The starting design was a 72-residue minibinder whose two helices lay against a mostly helical face of cytochrome c-551, a bacterial electron carrier. All structures and binding outcomes described here were computed, and none was measured.

Target sequence: MTRTLSIRQALTVAALASATLFSSSAFAFDAAAADATLRREGCFKCHAADRKKDGPTYREVAARYKGKPDAEKRLLTHITTGEKAKFADGHEEDHKIIKTKDVNEIKNAIQWILSL

Starting binder sequence: DFADLFVGLSDDERIAVGRAFLDWYEAREREVERMVESGKSSPEEIAAAQAELSRAMDLMEESIERWLEAHQ

Structure prediction before any mutation:
């Protein structure tokens, strides 16, 4: 006696799994929500996507972490626990810590930054 | 274990722990790079060090998320 799934059951499971896997990436971030979070938190005072201000552009941030498996986690740690911002002349200042406690809101903003 | 890093910490203590972790992580990452470049470390030693870094960062993320959700 074999204990194999029927061909019909195997086909239906595979179709559902494939559909869910392909669909889940479409919900990685909400760009309008990310903009609202970063604007409310005051991040655009020092950052922009494409224009250099007091801090690096968000495209530079994304490029710094490109190909690193820990990118989201590093950014999460940086913005929730604080760090020193290093300047070209070698001096340091405290980086702003994000105030929201909503982990989904924070991760959404990070995903938008890393998408650039 | 890093999973409990933020349990019961004040805001100042949480910030200090996070900075210490990032400093340690970056220093350890450079140390692993030197192990690879030198050729003196075995593949097993390098893989173990890389796994330690990955596990530590996973635990830091879990600890941060636990703290954020508790303070919603």
């Amino acid at each position: 006696m074999t204990r194999t799934l029927s061909i019909r059951q195997a086909l239906t499971v595979a179709a559902l799994a494939s559909a869910t896997l392909f669909s889940s990436s479409a919900f990685a971030f909400d760009a309008a929500a990310a903009d609202a979070t970063l604007r409310r938190e005051g991040c655009f005072k020092c950052h922009a996507a494409d224009r250099k201000k007091d801090g690096p552009t968000y495209r530079e941030v994304a490029a710094r972490y490109k190909g690193k498996p820990d990118a989201e986690k590093r950014l999460l740690t940086h913005i929730t626990t604080g760090e020193k911002a290093k300047f070209a002349d070698g001096h340091e200042e405290d980086h702003k810590i994000i105030k929201t406690k909503d982990v989904n809101e924070i991760k959404n903003a990070i995903q938008w930054i890393l998408s650039l | 274990d890093f999973a409990d890093l933020f349990v019961g910490l004040s805001d100042d203590e949480r910030i200090a722990v996070g900075r210490a972790f990032l400093d340690w992580y970056e220093a350890r990452e450079r140390e692993v790079e030197r192990m690879v470049e030198s050729g003196k470390s075995s593949p097993e030693e390098i893989a173990a060090a890389q796994a330690e870094l990955s596990r530590a960062m996973d635990l830091m993320e879990e600890s941060i998320e636990r703290w954020l959700e508790a303070h919603q």

On binder helix 1, I15 and L22 rested on target I97 and T77/H78, respectively, while R19 paired with target D94 and E29 with target R74. Helix 2 laid M57, M60, I64 and L68 along a target surface running from D70 past T77 to I106, with acidic side chains engaging target K73 and K107. Each round modified the incumbent, the best design up to that point.

In round 1, V17->A/E61->Y/L68->V was predicted to make the complex form far less readily. On helix 2, E61 had formed salt bridges with target K73 and K107, and L68 had contacted target K101, V103 and I106; V17 on helix 1 had no stable contact. The variant could not be placed reliably, so its contacts were unknown. Losing the charge and shortening the leucine were both plausible causes.

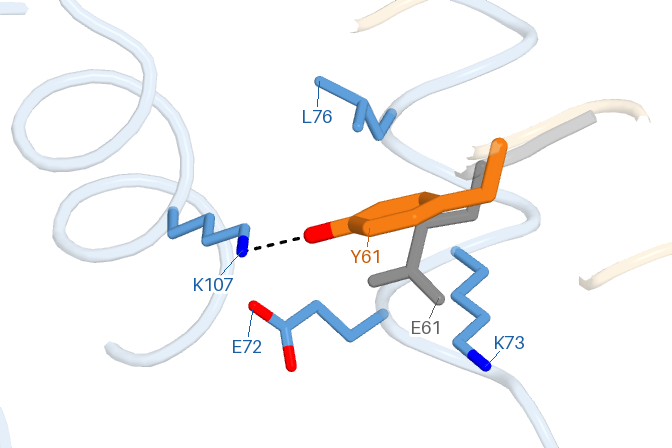
The E61->Y substitution near target E72, K73, L76 and K107, with the old side chain gray, the new one orange and target residues blue. Here and below, any dashes link polar atoms that lie close in one sampled model; the text counts only contacts that most of the models share.

The L5->F variant of round 2 was expected to bind more strongly than the incumbent, and replaced it. Neither side chain at this N-terminal loop position touched the target consistently, so direct contacts did not explain the gain.

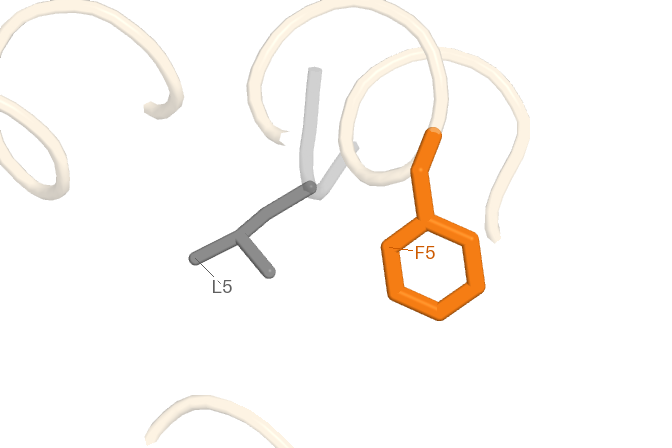
The L5->F substitution, with no target residue near enough to draw.

Carrying D12->E/E26->D/V65 in place of E65 (E65->V), the round 3 binder was predicted to attach more firmly, and became the incumbent. On helix 1, position 12 remained out of contact, while the shorter D26 kept a salt bridge to target R74, gave up one to target R64 and stayed near the like-charged target E83. On helix 2, V65 still touched target V103 but could not pair with target K107. Valine may have suited that nonpolar neighbor, although no substitution could be credited individually.

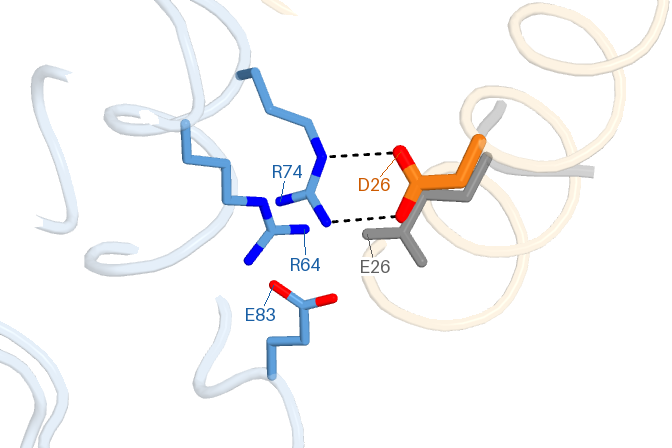
The E26->D substitution with target R64, R74 and E83.

After Y25->H/E29->R/L53->A in round 4, the modelled binder held on about as tightly as the incumbent, which was retained. On helix 1, H25 lost the tyrosine's hydrogen bond to target D70. E29, by now paired with target K68, gave way to an arginine that contacted target P69 and bridged to D70, possibly compensating. Position 53 on helix 2 only grazed D70 in either form.

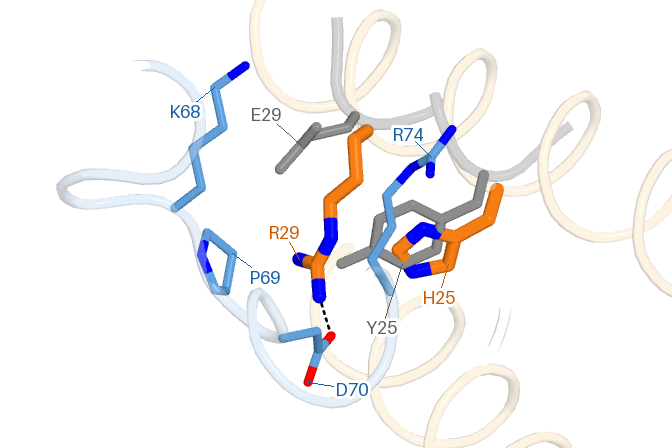
The E29->R and Y25->H substitutions with target K68, P69, D70 and R74.

The I15->P variant of round 5 probably bound worse, according to the prediction, and was discarded. Proline touched target T81 instead of I97, and binder L22 gained contact with target H78. The lost hydrophobic pairing, or proline's disturbance of helix 1, could have accounted for the decline.

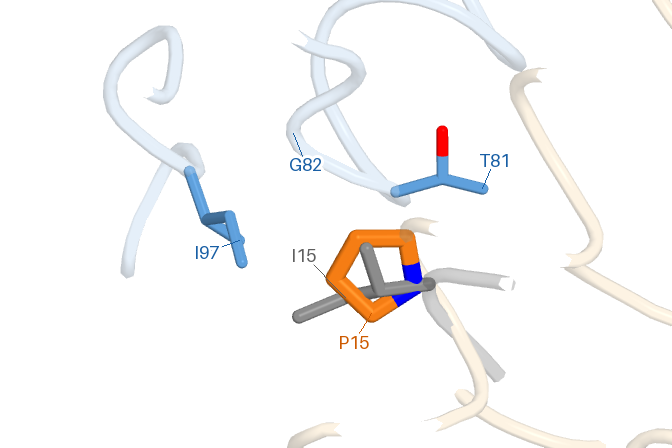
The I15->P substitution with target T81, G82 and I97.

In round 6, Y25->N/D58->W/V65->Y showed reduced predicted binding and was not kept. N25 lost the hydrogen bond to target D70, and W58 on helix 2 lay against target K73 without the former salt bridge. Y65 reached beyond target V103 to L76 and K107, but binder E61 lost its bridge to K107 and binder L68 left target I106. The added bulk may have displaced more useful interactions.

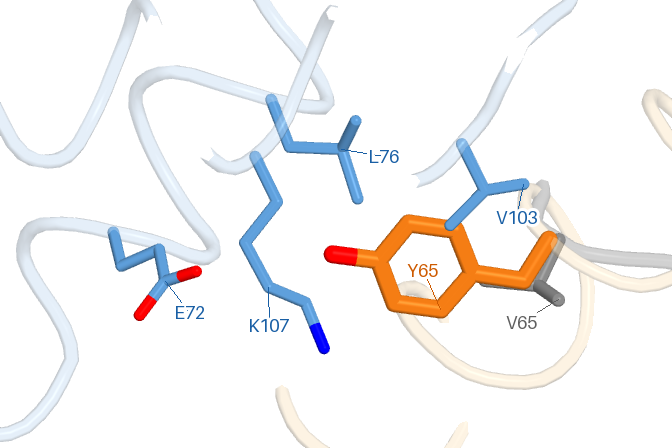
The V65->Y substitution with target E72, L76, V103 and K107.

With F6->E/S63->A in round 7, the complex was expected to form less readily, and the incumbent stood. F6 in the N-terminal loop had only brushed target T81, and glutamate made no lasting contact. Position 63 on helix 2 remained off the interface, leaving the decline largely unexplained.

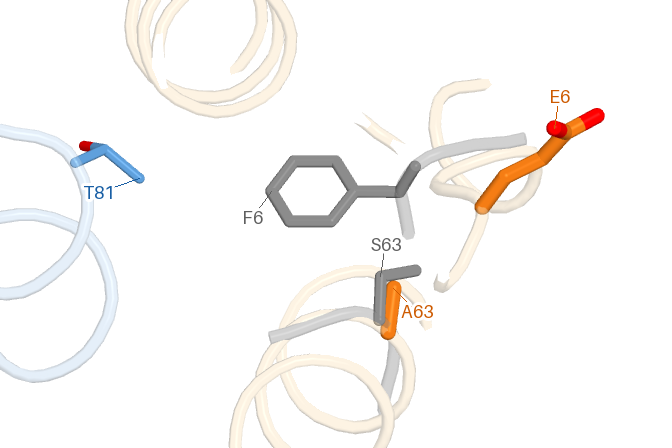
The F6->E and S63->A substitutions with target T81.

Round 8 tested F6->W/L22->V/Y25->F, which was predicted to bind far more weakly and was rejected. W6 settled on target T81, but V22 hardly reached target T77 and E83, whereas leucine had packed against both and against R74. F25 contacted target R74 but lacked the hydroxyl that had bonded to D70. These losses on helix 1 apparently outweighed the new contacts.

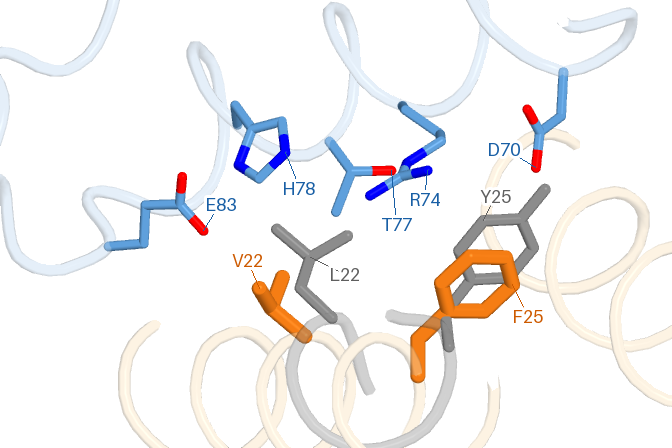
The L22->V and Y25->F substitutions with target D70, R74, T77, H78 and E83.

Carrying E33->T/L53->E/M60->P, the round 9 binder was computed to attach much less firmly and was dropped. T33 on helix 1 lost a marginal contact with target K68, and E53 placed a negative charge beside target D70. P60, like the methionine in this incumbent, only grazed target T77, but it introduced a helix breaker into helix 2. Repulsion and backbone strain were both possible causes.

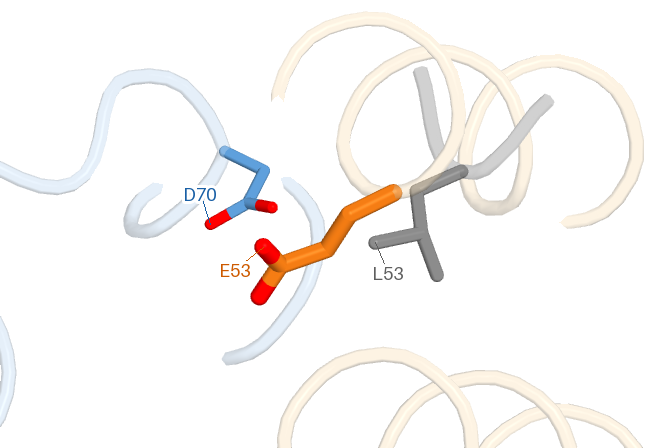
The L53->E substitution with target D70.

After E29->I/I64->V in round 10, the modelled binder held on more loosely, and the incumbent remained. Isoleucine could not sustain the salt bridge to target K68. On helix 2, the smaller V64 retained target L76 and T80 but lost T77. Either loss could have mattered.

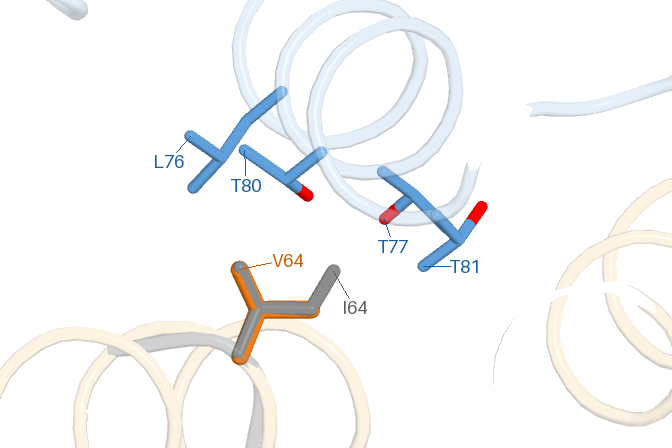
The I64->V substitution with target L76, T77, T80 and T81, the old binder superposed on the new pose.

The A47->D variant of round 11 was predicted to bind about equally and was not adopted. This helix 2 position had no stable target contact before or after, consistent with its tolerance of a charge.

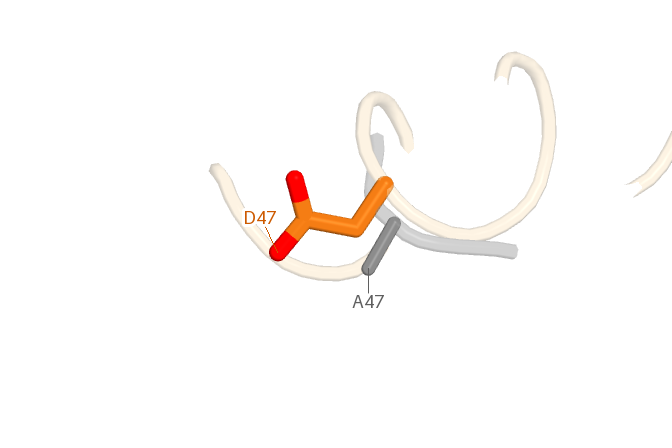
The A47->D substitution, with no target residue within drawing range.

In round 12, R14->N/I15->G showed reduced computed binding and was set aside. Position 14 touched the target only lightly with either residue, but glycine removed the packing against target I97 and likely made helix 1 less stable. Binder R19 also lost its salt bridge to target D94, turning toward target T81 and E83. As with proline, a weaker prediction accompanied the loss of I15.

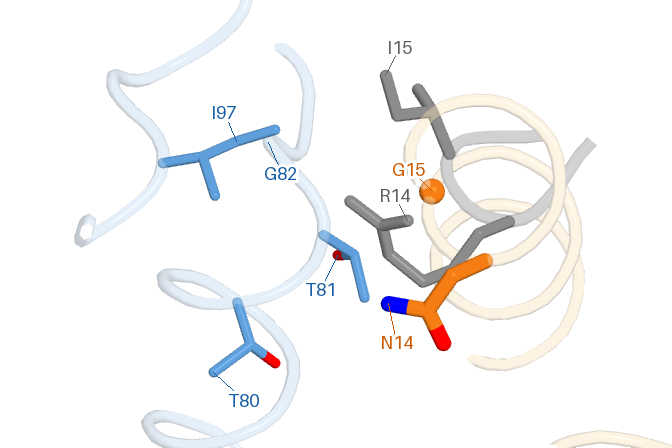
The R14->N and I15->G substitutions with target T80, T81, G82 and I97.

With L22->I/Y25->I/E29->L in round 13, the complex was predicted to form far less readily, and the variant was discarded. I22 kept target T77 but lost R74 and E83, I25 could not hydrogen-bond to target D70, and L29 could not pair with target K68. Making this stretch of helix 1 more aliphatic seemed a poor match for the charged surface opposite.

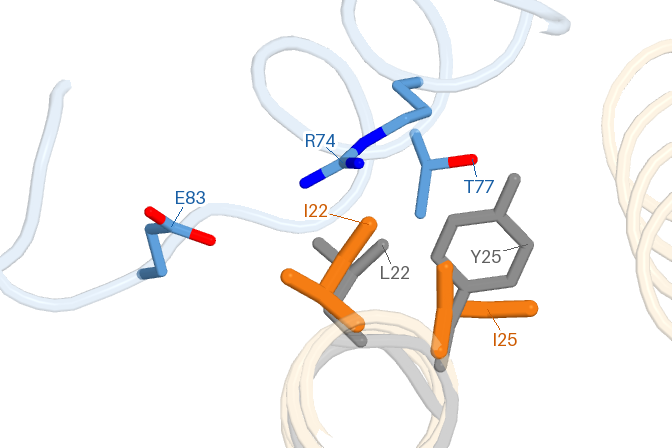
The L22->I and Y25->I substitutions with target R74, T77 and E83, the old binder superposed on the new pose.

The M57->E variant of round 14 was expected to bind much more weakly and was rejected. Glutamate at this helix 2 position touched the same target residues as methionine, D70, K73 and R74, yet formed no salt bridge. Methionine probably suited the hydrocarbon portions of those side chains, whereas a carboxylate would be costly to bury near D70.

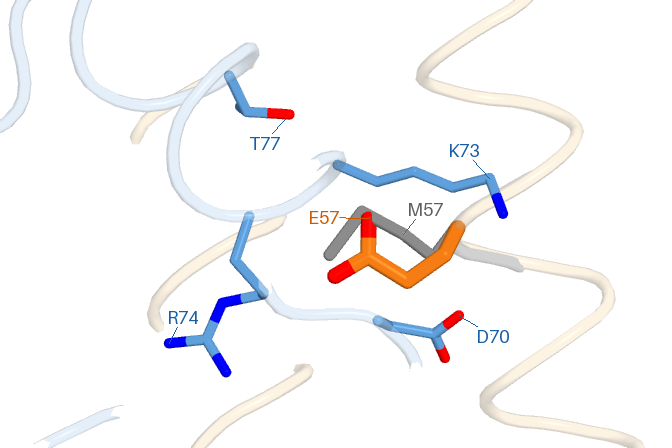
The M57->E substitution with target D70, K73, R74 and T77.

Carrying L22->M, the round 15 binder was predicted to attach less firmly and was not retained. Methionine kept target R74, T77 and E83 and added H78, but binder R19 lost a hydrogen bond to the backbone of target G82. Together with the valine and isoleucine variants, this suggested that leucine's shape mattered more than hydrophobicity alone.

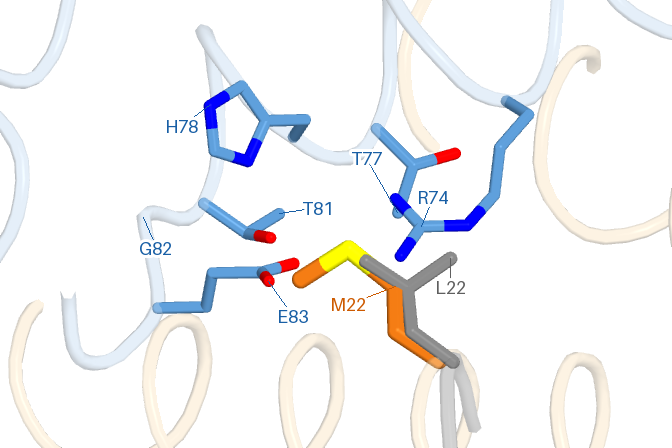
The L22->M substitution with target R74, T77, H78, T81, G82 and E83.

After E33->D in round 16, the modelled binder held on about as tightly, so the incumbent stayed. Aspartate turned a glancing contact between helix 1 and target K68 into a salt bridge. Such a peripheral ion pair may have been too exposed to water to contribute much.

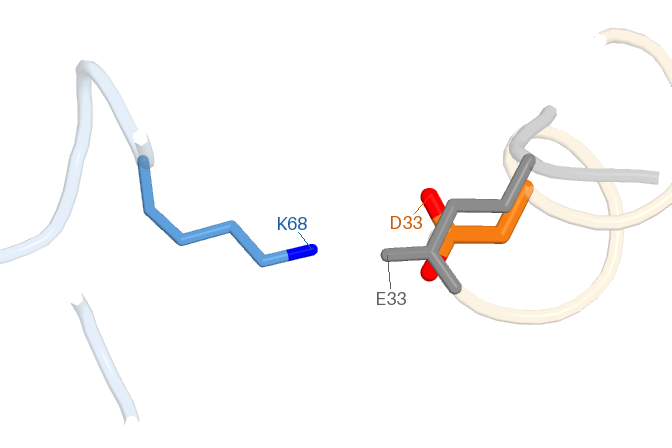
The E33->D substitution with target K68.

The L68->Y variant of round 17 probably bound worse, as modelled, and was dropped. Tyrosine kept target K101 and V103 but exchanged I106 for T80. Nearby, binder V65 lost target V103, and binder W67 and Q72 lost target K101. The larger ring seemed to unseat the end of helix 2.

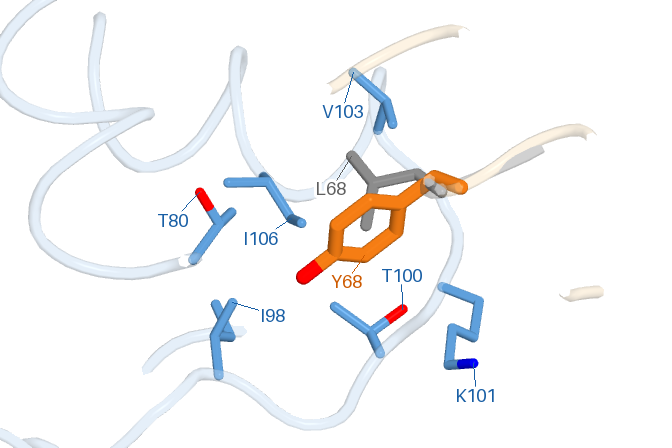
The L68->Y substitution with target T80, I98, T100, K101, V103 and I106.

In round 18, V7->E/E69->A showed improved predicted binding and became the incumbent. Neither position, in the N-terminal loop and helix 2 respectively, contacted the target stably before or after, and binder V65 lost its contact with target V103. The contacts did not account for the improvement.

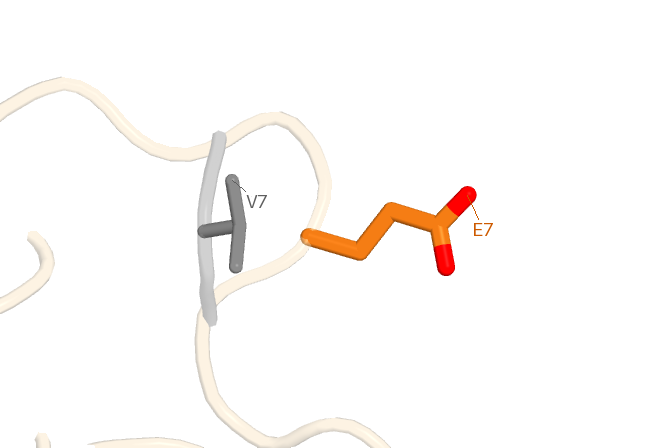
The V7->E substitution, with no target residue close enough to draw.

The best design overall was that of round 18, carrying L5->F/V7->E/D12->E/E26->D/E65->V/E69->A. It was predicted to bind far better than the starting design, with a confidently modelled interface.

Final binder sequence: DFADFFEGLSDEERIAVGRAFLDWYDAREREVERMVESGKSSPEEIAAAQAELSRAMDLMEESIVRWLAAHQ

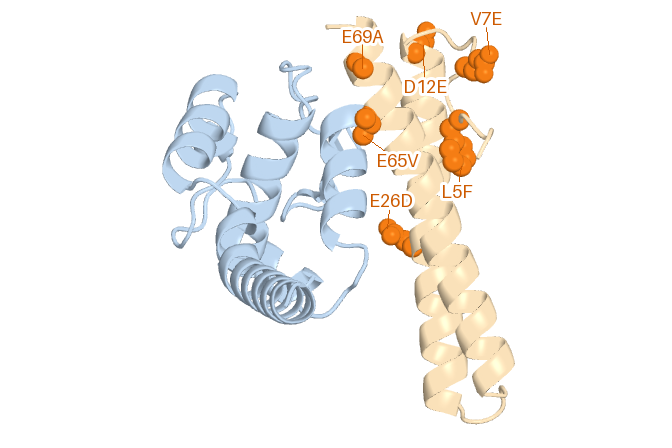
The final complex, with the target pale blue, the binder pale orange and side chains that differ from the start as orange spheres.

For this target, the predictions favored fitted nonpolar side chains at the center of the interface: I15 against target I97, L22 against target R74, T77 and E83, M57 against target D70, K73 and R74, and L68 against target K101, V103 and I106. Single substitutions supported each of these, while support for I64 over target L76, T77 and T80 came only from a combined change. Around this core, the favored design kept R19 paired with target D94 and acids at 26, 29, 58 and 61 facing target R74, K68, K73 and K107. Target D70 appeared to want a polar partner, such as Y25 or perhaps R29.

The predictions disfavored a charge at 57, a reshaped side chain at 22, an aromatic ring at 68, and variants with proline or glycine at helical interface positions. Added contacts did not reliably help. The gains came from preserving the core while changing peripheral or noncontacting positions, for reasons the modelled contacts left mostly unresolved.